Designing a minibinder against a mycobacterial Clp protease N-terminal domain

The binder covers a surface formed by the target's N-terminal tail, a neighboring helix, and a loop that leads into another helix. The target is a Clp protease N-terminal domain-containing protein from Mycobacteriaceae, and the binder has 86 residues. All structures and shifts in binding described here come from computation, not experiment.

Target sequence: MFERFTDMGRRAVVISQQEARALAQKQIGPLHLLLGVLMAENGTAGPVLASLGVEPEGIRRAAVAKYGTDDVDDHELRRPGVADTEGHIPFAEETKKAMEHSLRESLGLDHTYIGTEHLVLGLLTDDSPEVGDVLAGLGAQPQAVRDAVLVRLGGDPAEP

Starting binder sequence: DILHDFLFYLLEMAEVNGEVPDESVVRRFYESLSPEERREIVEEFDNFDDDMKRDYARMFGSSPEEEREMRRQFERFRRIFRRLAQ

This is the structural model for those sequences.
């Protein structure tokens, strides 16, 4: 089950869920998915983003600033890395669209898998400018990110 | 929709806990939902038409055989949610 996702693609999605919970977010937003991509150990998209000056803490701060937090006690915030299912936290509609776009990007490249690079391409769609705007604010122009990701997809075997 | 969240919850349970999507995992997700959300996921599975099943099965399966297995799991999950809601 989930064979289309690479190991790092799956880990990126899981980390996005865990980070949204740890940050007391109401929904799992596109910035949480991007954060998951950056934090997915051994993914190939993370180093591309890092080479453009994008770091997990910058994205984490942007997510908190943009999405806010529930009015909950900060002492109850959770750390990522442990499956904690206290209450359901939904994916934002924009995040669901980014995942659908990731499949479209993969199919358009004649790939049979969804890796962290495809997740980044899906997050950079024109339908949801949120991720692109945050990246630009951090000095990583969305087109430069897209181009760098596409170069990696053309030159490398599928990530683990 | 809550069906989308459920499928990625199964991904999380498999990746973090090594859990297969058995009835105990499905029950745990169901019990995390509000009463309104419990009604909604049952309705979502009842309205889960062939086009939607194909789109979700394609997102997770990379071959026709894997897509068929996903479709069998969707029907299994539908039955479990219906039973839990009784």
């Amino acid at each position: 089950m989930f064979e289309r996702f690479t190991d790092m693609g799956r880990r990126a999605v899981v980390i996005s869920q865990q980070e949204a919970r740890a940050l007391a977010q109401k929904q799992i937003g596109p910035l949480h998915l991007l954060l998951g991509v950056l934090m997915a150990e051994n993914g190939t998209a993370g180093p591309v983003l890092a080479s453009l000056g994008v770091e997990p803490e910058g994205i984490r701060r942007a997510a908190v600033a943009k999405y806010g937090t529930d009015d909950v006690d900060d002492h109850e915030l959770r750390r990522p890395g442990v499956a904690d299912t206290e209450g359901h936290i939904p994916f934002a509609e924009e995040t669901k669209k980014a995942m659908e776009h990731s499949l479209r990007e993969s199919l358009g490249l004649d790939h049979t898998y969804i890796g962290t690079e495809h997740l980044v391409l899906g997050l950079l769609t024109d339908d949801s400018p949120e991720v692109g705007d945050v990246l630009a604010g951090l000095g990583a122009q969305p087109q430069a990110v897209r181009d760098a990701v596409l170069v990696r997809l053309g030159g490398d075997p599928a990530e683990p | 929709d809550i069906l989308h969240d459920f499928l990625f919850y199964l991904l999380e349970m498999a990746e973090v806990n090594g859990e297969v999507p058995d009835e105990s995992v499905v029950r745990r997700f169901y019990e995390s939902l509000s009463p309104e959300e419990r009604r909604e996921i049952v309705e979502e599975f009842d309205n889960f038409d062939d086009d939607m099943k194909r789109d979700y099965a394609r997102m997770f399966g990379s071959s026709p055989e894997e897509e068929r297995e996903m479709r069998r799991q969707f029907e299994r999950f539908r039955r479990i949610f219906r039973r839990l809601a009784q």

The binder's first helix lies across the target's nonpolar F5, V13, F91 and M99, with the charged R10, R21 and K96 nearby. Its fourth and fifth helices meet the target's tail, M1 to F5. Each design alters the baseline, the best binder so far, which is initially the starting sequence.

With F60L+G61V, the binder may well bind the target more avidly. At the end of the fourth helix, L60 keeps the backbone hydrogen bonds to target E3 and R4 and the contact with F2, but trades F5 for M1. V61, like the glycine, bonds to R4 through its backbone. Binder F8 gains target F2 as binder L10 loses it, while binder D5 loses its hydrogen bond to H88 and binder E15 rests less closely on R10. The tail may fit better, though neither change can take sole credit. This design becomes the baseline.

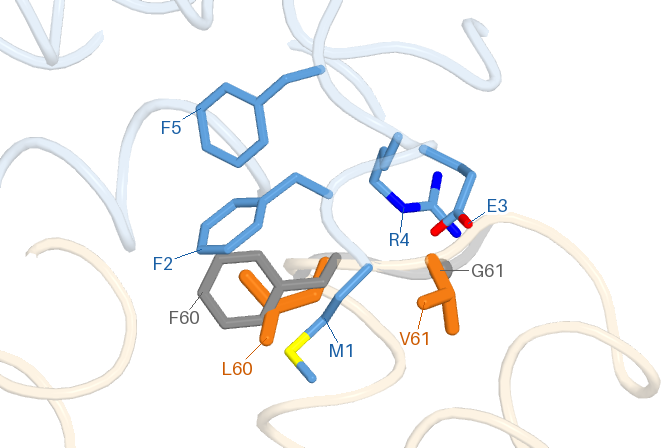
F60L+G61V beside target M1 to F5, with old side chains gray, new ones orange and target residues blue. In every panel, a dashed line is a polar contact in that particular model; the text follows the consensus of the predictions, so the two can differ.

The predicted effect of E15P+L60R on binding is severely detrimental, and no reliable complex emerges. Binder E15 forms a salt bridge with target R10. Proline removes that charge and tends to break helices, while arginine puts a charge where leucine meets the target's nonpolar M1 and F2. Either could be responsible.

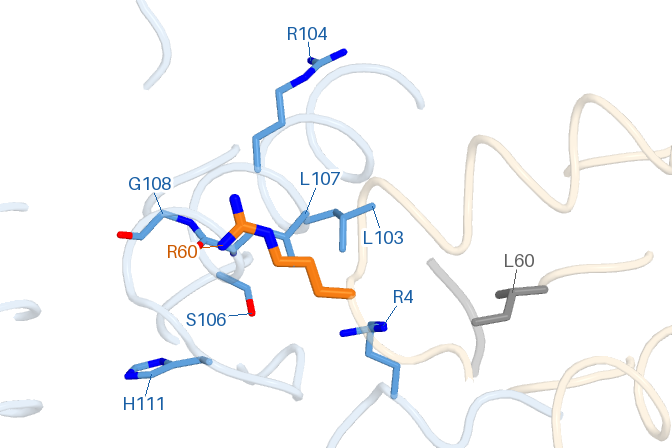
L60R overlaid on the baseline pose, near target R4, L103 and L107.

As far as modelled binding goes, D5R+L60W is highly detrimental, leaving the binder's placement uncertain. Binder D5 pairs with target K96 and hydrogen-bonds to the backbone of F91. Arginine would turn that attraction to K96 into repulsion, and tryptophan may be too bulky beside the tail.

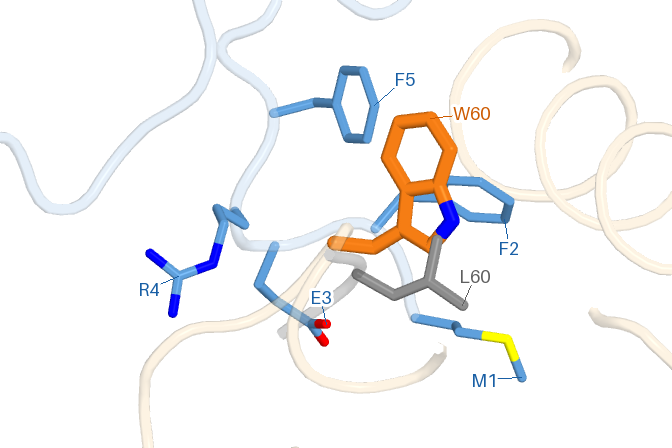
L60W overlaid on the baseline pose, with target M1 to F5.

Versus the baseline, F8N+S32T is predicted to bind far worse, with no dependable pose. Binder F8 sits among target F2, F5, V13, F91 and M99, a greasy pocket that a small, polar asparagine would fill poorly. Threonine may also disturb the hydrogen bond from binder S32, in the second helix, to target H88.

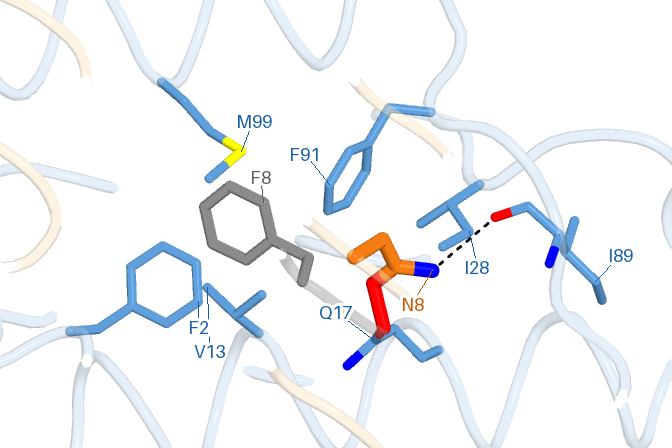
F8N among target F2, V13, F91 and M99.

Introducing Y9L+L33Y into the binder sharply lowers its predicted affinity. Both original residues lean against target H88, Y9 from the first helix and L33 from a loop. Exchanging ring and branched side chains may spoil the fit there, but the model settles on no arrangement that could show how.

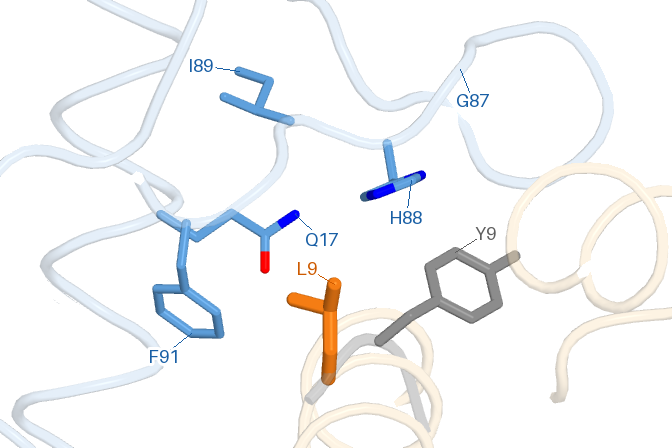
Y9L near target Q17, H88 and F91.

With E12A+F74M in place, computed binding falls steeply, and the complex is poorly defined. Alanine cannot reproduce the salt bridge from binder E12 to target R21 and is probably too short to reach Q17. In the fifth helix, methionine replaces a ring that touches target M1, so two separate patches are altered at once.

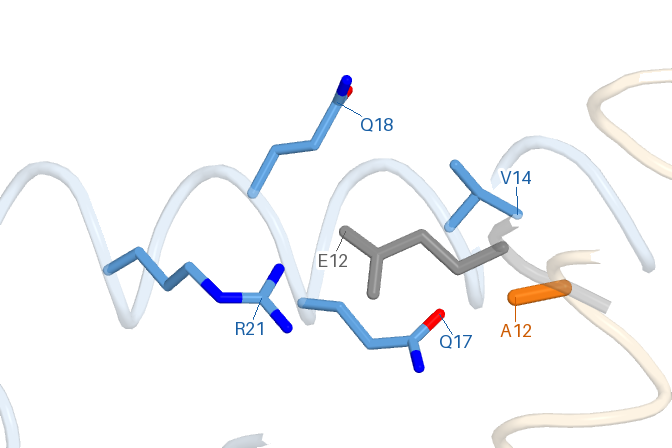
E12A overlaid on the baseline pose, facing target Q17 and R21.

With F8P+F29S, the binder is expected to bind much less avidly, and it finds no convincing position. Proline takes the ring out of the pocket around target F91 and probably distorts the first helix. Serine removes a second ring, which rests on target H88 from the second helix.

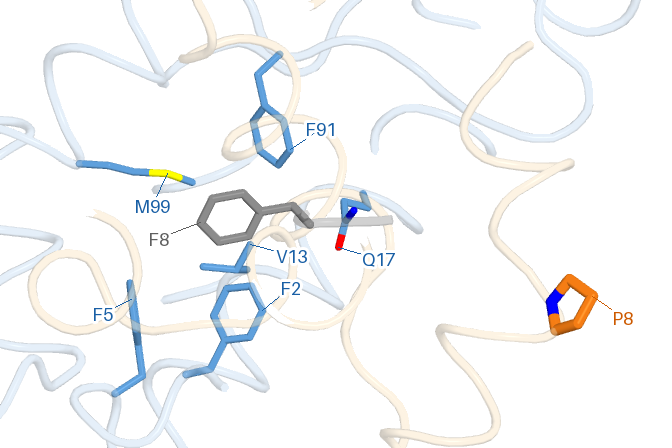
F8P overlaid on the baseline pose, among target F5, V13, F91 and M99.

The modelled effect of H4K+L7Y is detrimental. Binder H4 lies against target F91 and K96. Lysine gains a salt bridge to E100 but leaves F91, and binder D1 loses its own salt bridge to K96. Y7 rests on target M1, which the leucine only grazes, while binder L60 loses M1. The new contacts apparently fail to repay those they displace.

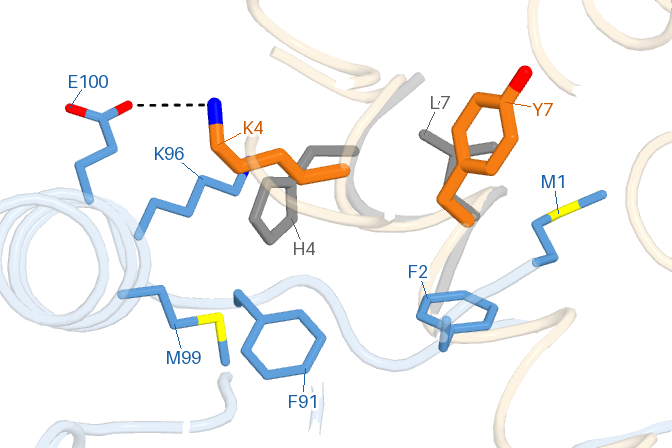
H4K+L7Y with target M1, F2, F91, K96 and E100.

For predicted binding, E12D+M70F is unfavorable. D12 keeps the contact with target Q17 and the salt bridge to R21, and F70, in the fifth helix, still meets target M1. Binder D5 regains its hydrogen bond to H88, while L60 loses M1. These modest shifts do not clearly explain the result, though aspartate generally suits a helix less well than glutamate.

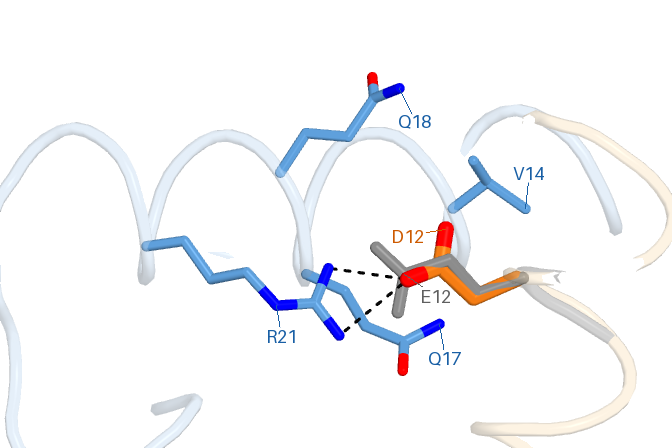
E12D facing target V14, Q17, Q18 and R21.

Compared with the baseline, F8T+Y9F binds far worse in the model, which yields no trustworthy pose. Threonine is much smaller than the ring it replaces in the target's nonpolar pocket. Y9F removes only a hydroxyl beside target H88 and looks milder, but the pair cannot establish that it is harmless.

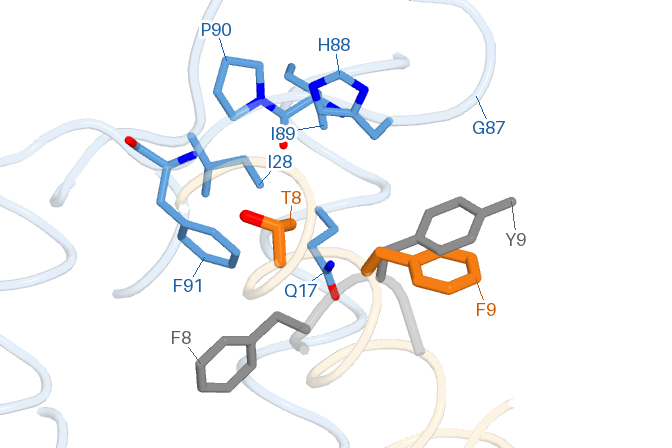
F8T+Y9F overlaid on the baseline pose, near target Q17, H88 and F91.

Introducing D1A+F8P greatly lowers the expected affinity, and the binding mode is unresolved. Alanine removes the charge that pairs the binder's first residue with target K96. Proline again replaces F8, and the similar result with a different partner suggests that it is the main liability.

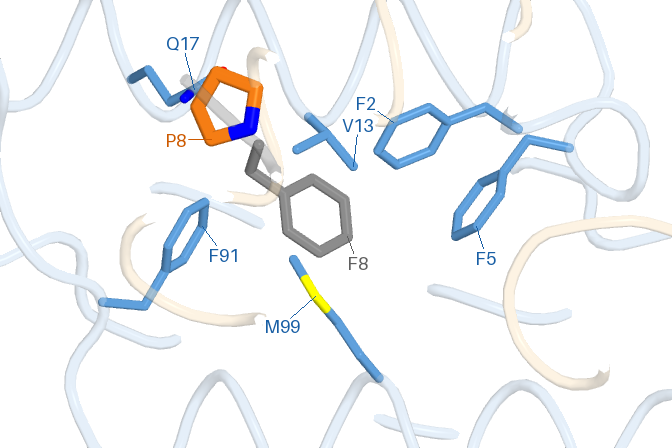
F8P overlaid on the baseline pose, with target F2, V13, Q17 and F91.

With Y9F+M59F in place, predicted binding drops heavily, and no clear complex forms. Binder M59, in the fourth helix, fits against target M99 and E100, where a rigid ring may be harder to accommodate than a flexible chain. The missing hydroxyl at binder position 9, beside target H88, remains another possible cause.

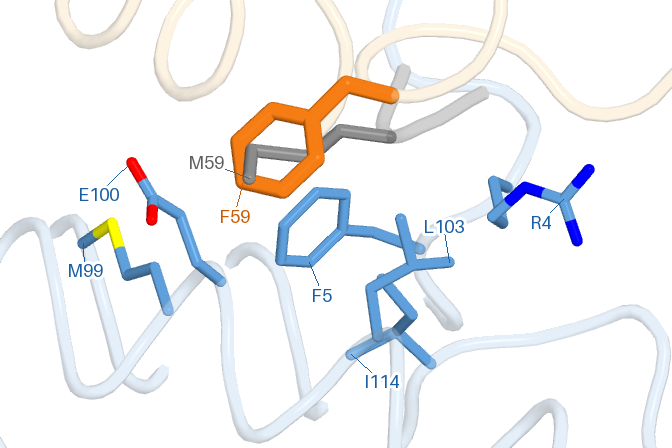
M59F overlaid on the baseline pose, near target F5, M99, E100 and L103.

With E66S+F74Y, the binder may well bind far less avidly. Serine replaces a like-charge encounter between binder E66 and target E3 with a hydrogen bond, which looks helpful. However, Y74 does not hold the contact that phenylalanine makes with target M1. Its hydroxyl might also upset the binder's own packing, but the contacts alone do not account for so large a loss.

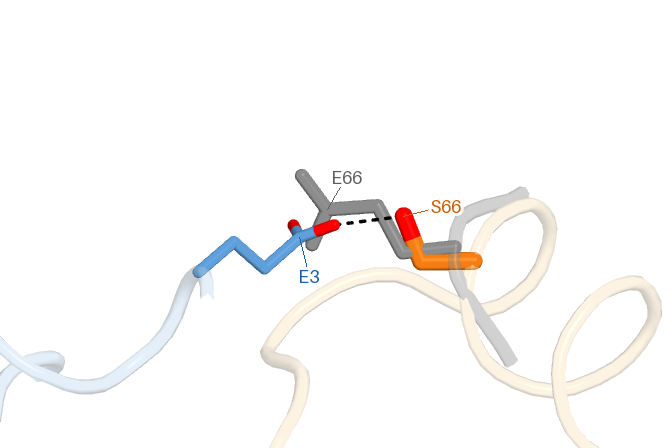
E66S beside target E3.

The computed effect of F29N+M59Y on binding is strongly detrimental, with no settled pose. Asparagine removes the ring that binder F29 lays against target H88, and tyrosine again puts a ring where methionine fits beside target M99 and E100. Both positions have now fared poorly in other pairings, so the loss cannot be assigned to just one.

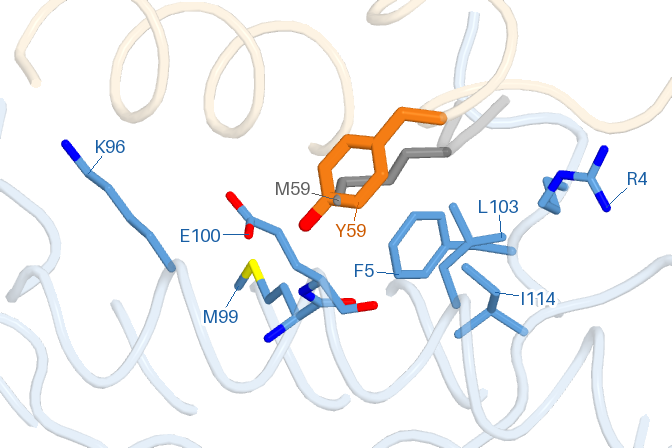
M59Y overlaid on the baseline pose, near target F5, M99, E100 and L103.

As far as predicted binding goes, H4F+S62T is beneficial. F4 keeps the histidine's contacts with target F91 and K96 and also reaches M99, plausibly extending the nonpolar patch around binder F8. In the loop after the fourth helix, T62 settles against target R4, which the serine only brushes. Either change may contribute, and both enter the new baseline.

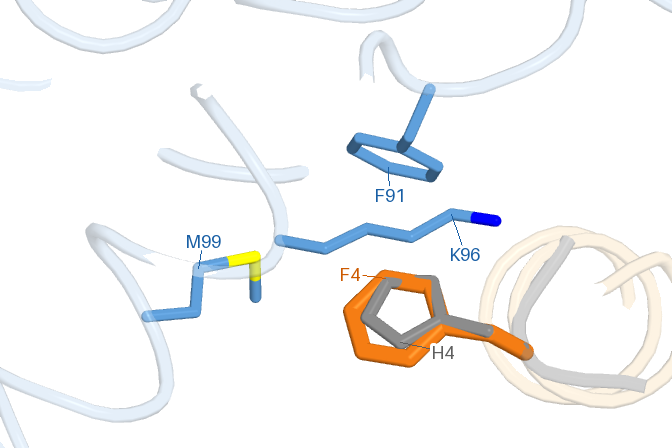
H4F with target F91, K96 and M99.

Versus this baseline, E15I+F74G is expected to bind far worse, and its position on the target is uncertain. Isoleucine could still meet target V14 but cannot keep the salt bridge from binder E15 to R10. Binder F74 now only skims target M1, so any harm from glycine more likely comes from loosening the fifth helix.

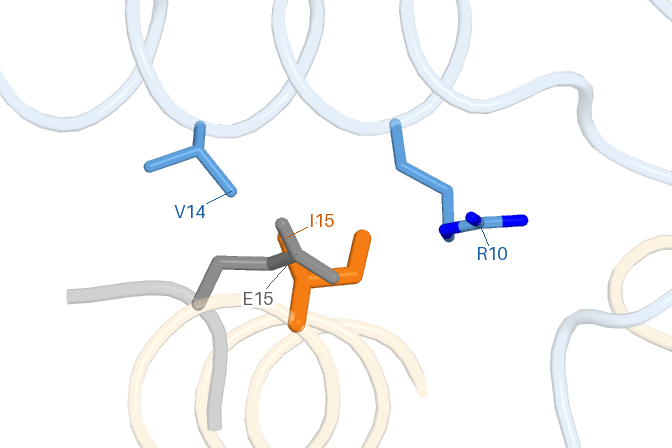
E15I overlaid on the baseline pose, facing target R10 and V14.

Introducing E12H+E19V lowers the modelled affinity. H12 still touches target Q17 and adds Q18, but gives up the salt bridge to R21. Binder position 19, in a loop, makes no lasting target contact with either side chain. Binder S32 gains contacts with target G87 and the backbone of H88, which apparently do not make up for the lost charge pair.

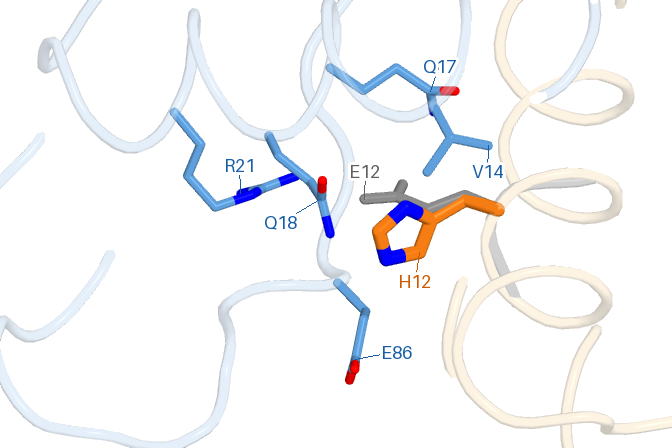
E12H facing target V14, Q17, Q18 and R21.

The best design overall carries H4F+F60L+G61V+S62T. It is predicted to bind far better than the starting binder, and its interface is modelled with confidence.

Final binder sequence: DILFDFLFYLLEMAEVNGEVPDESVVRRFYESLSPEERREIVEEFDNFDDDMKRDYARMLVTSPEEEREMRRQFERFRRIFRRLAQ

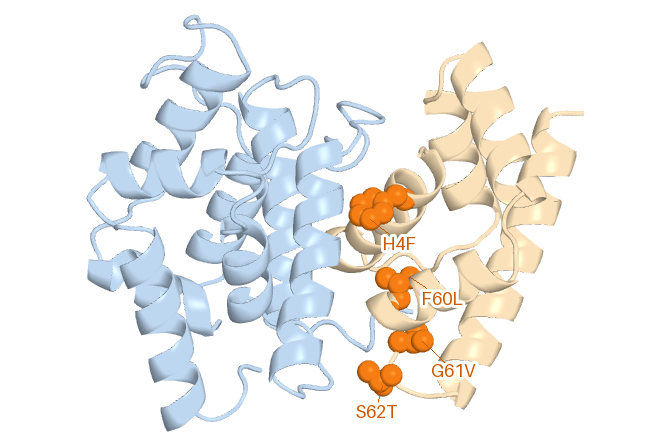
The whole final complex, with the target pale blue, the binder pale orange and the side chains that differ from the start as orange spheres.

The predictions favor a nonpolar center on the binder's first helix: phenylalanine at position 8 in the pocket of target F2, F5, V13, F91 and M99, flanked by F4 and L11. Around it they favor acidic side chains facing the target's basic ones, with D1 and D5 at K96, E12 at R21 and E15 at R10. Along the target's tail, the preferred arrangement is binder L60, V61 and T62, with backbone hydrogen bonds from the first two, and M70 and F77 against target M1. Binder Y9, F29 and L33, near target H88, are best retained, as is F74.

The predictions disfavor proline in the first helix, small or polar residues at position 8, loss of the acidic partners, rings at position 59, and arginine or tryptophan at position 60. Because every change comes in a pair, these preferences are inferences, best supported where the same position fares alike with different partners.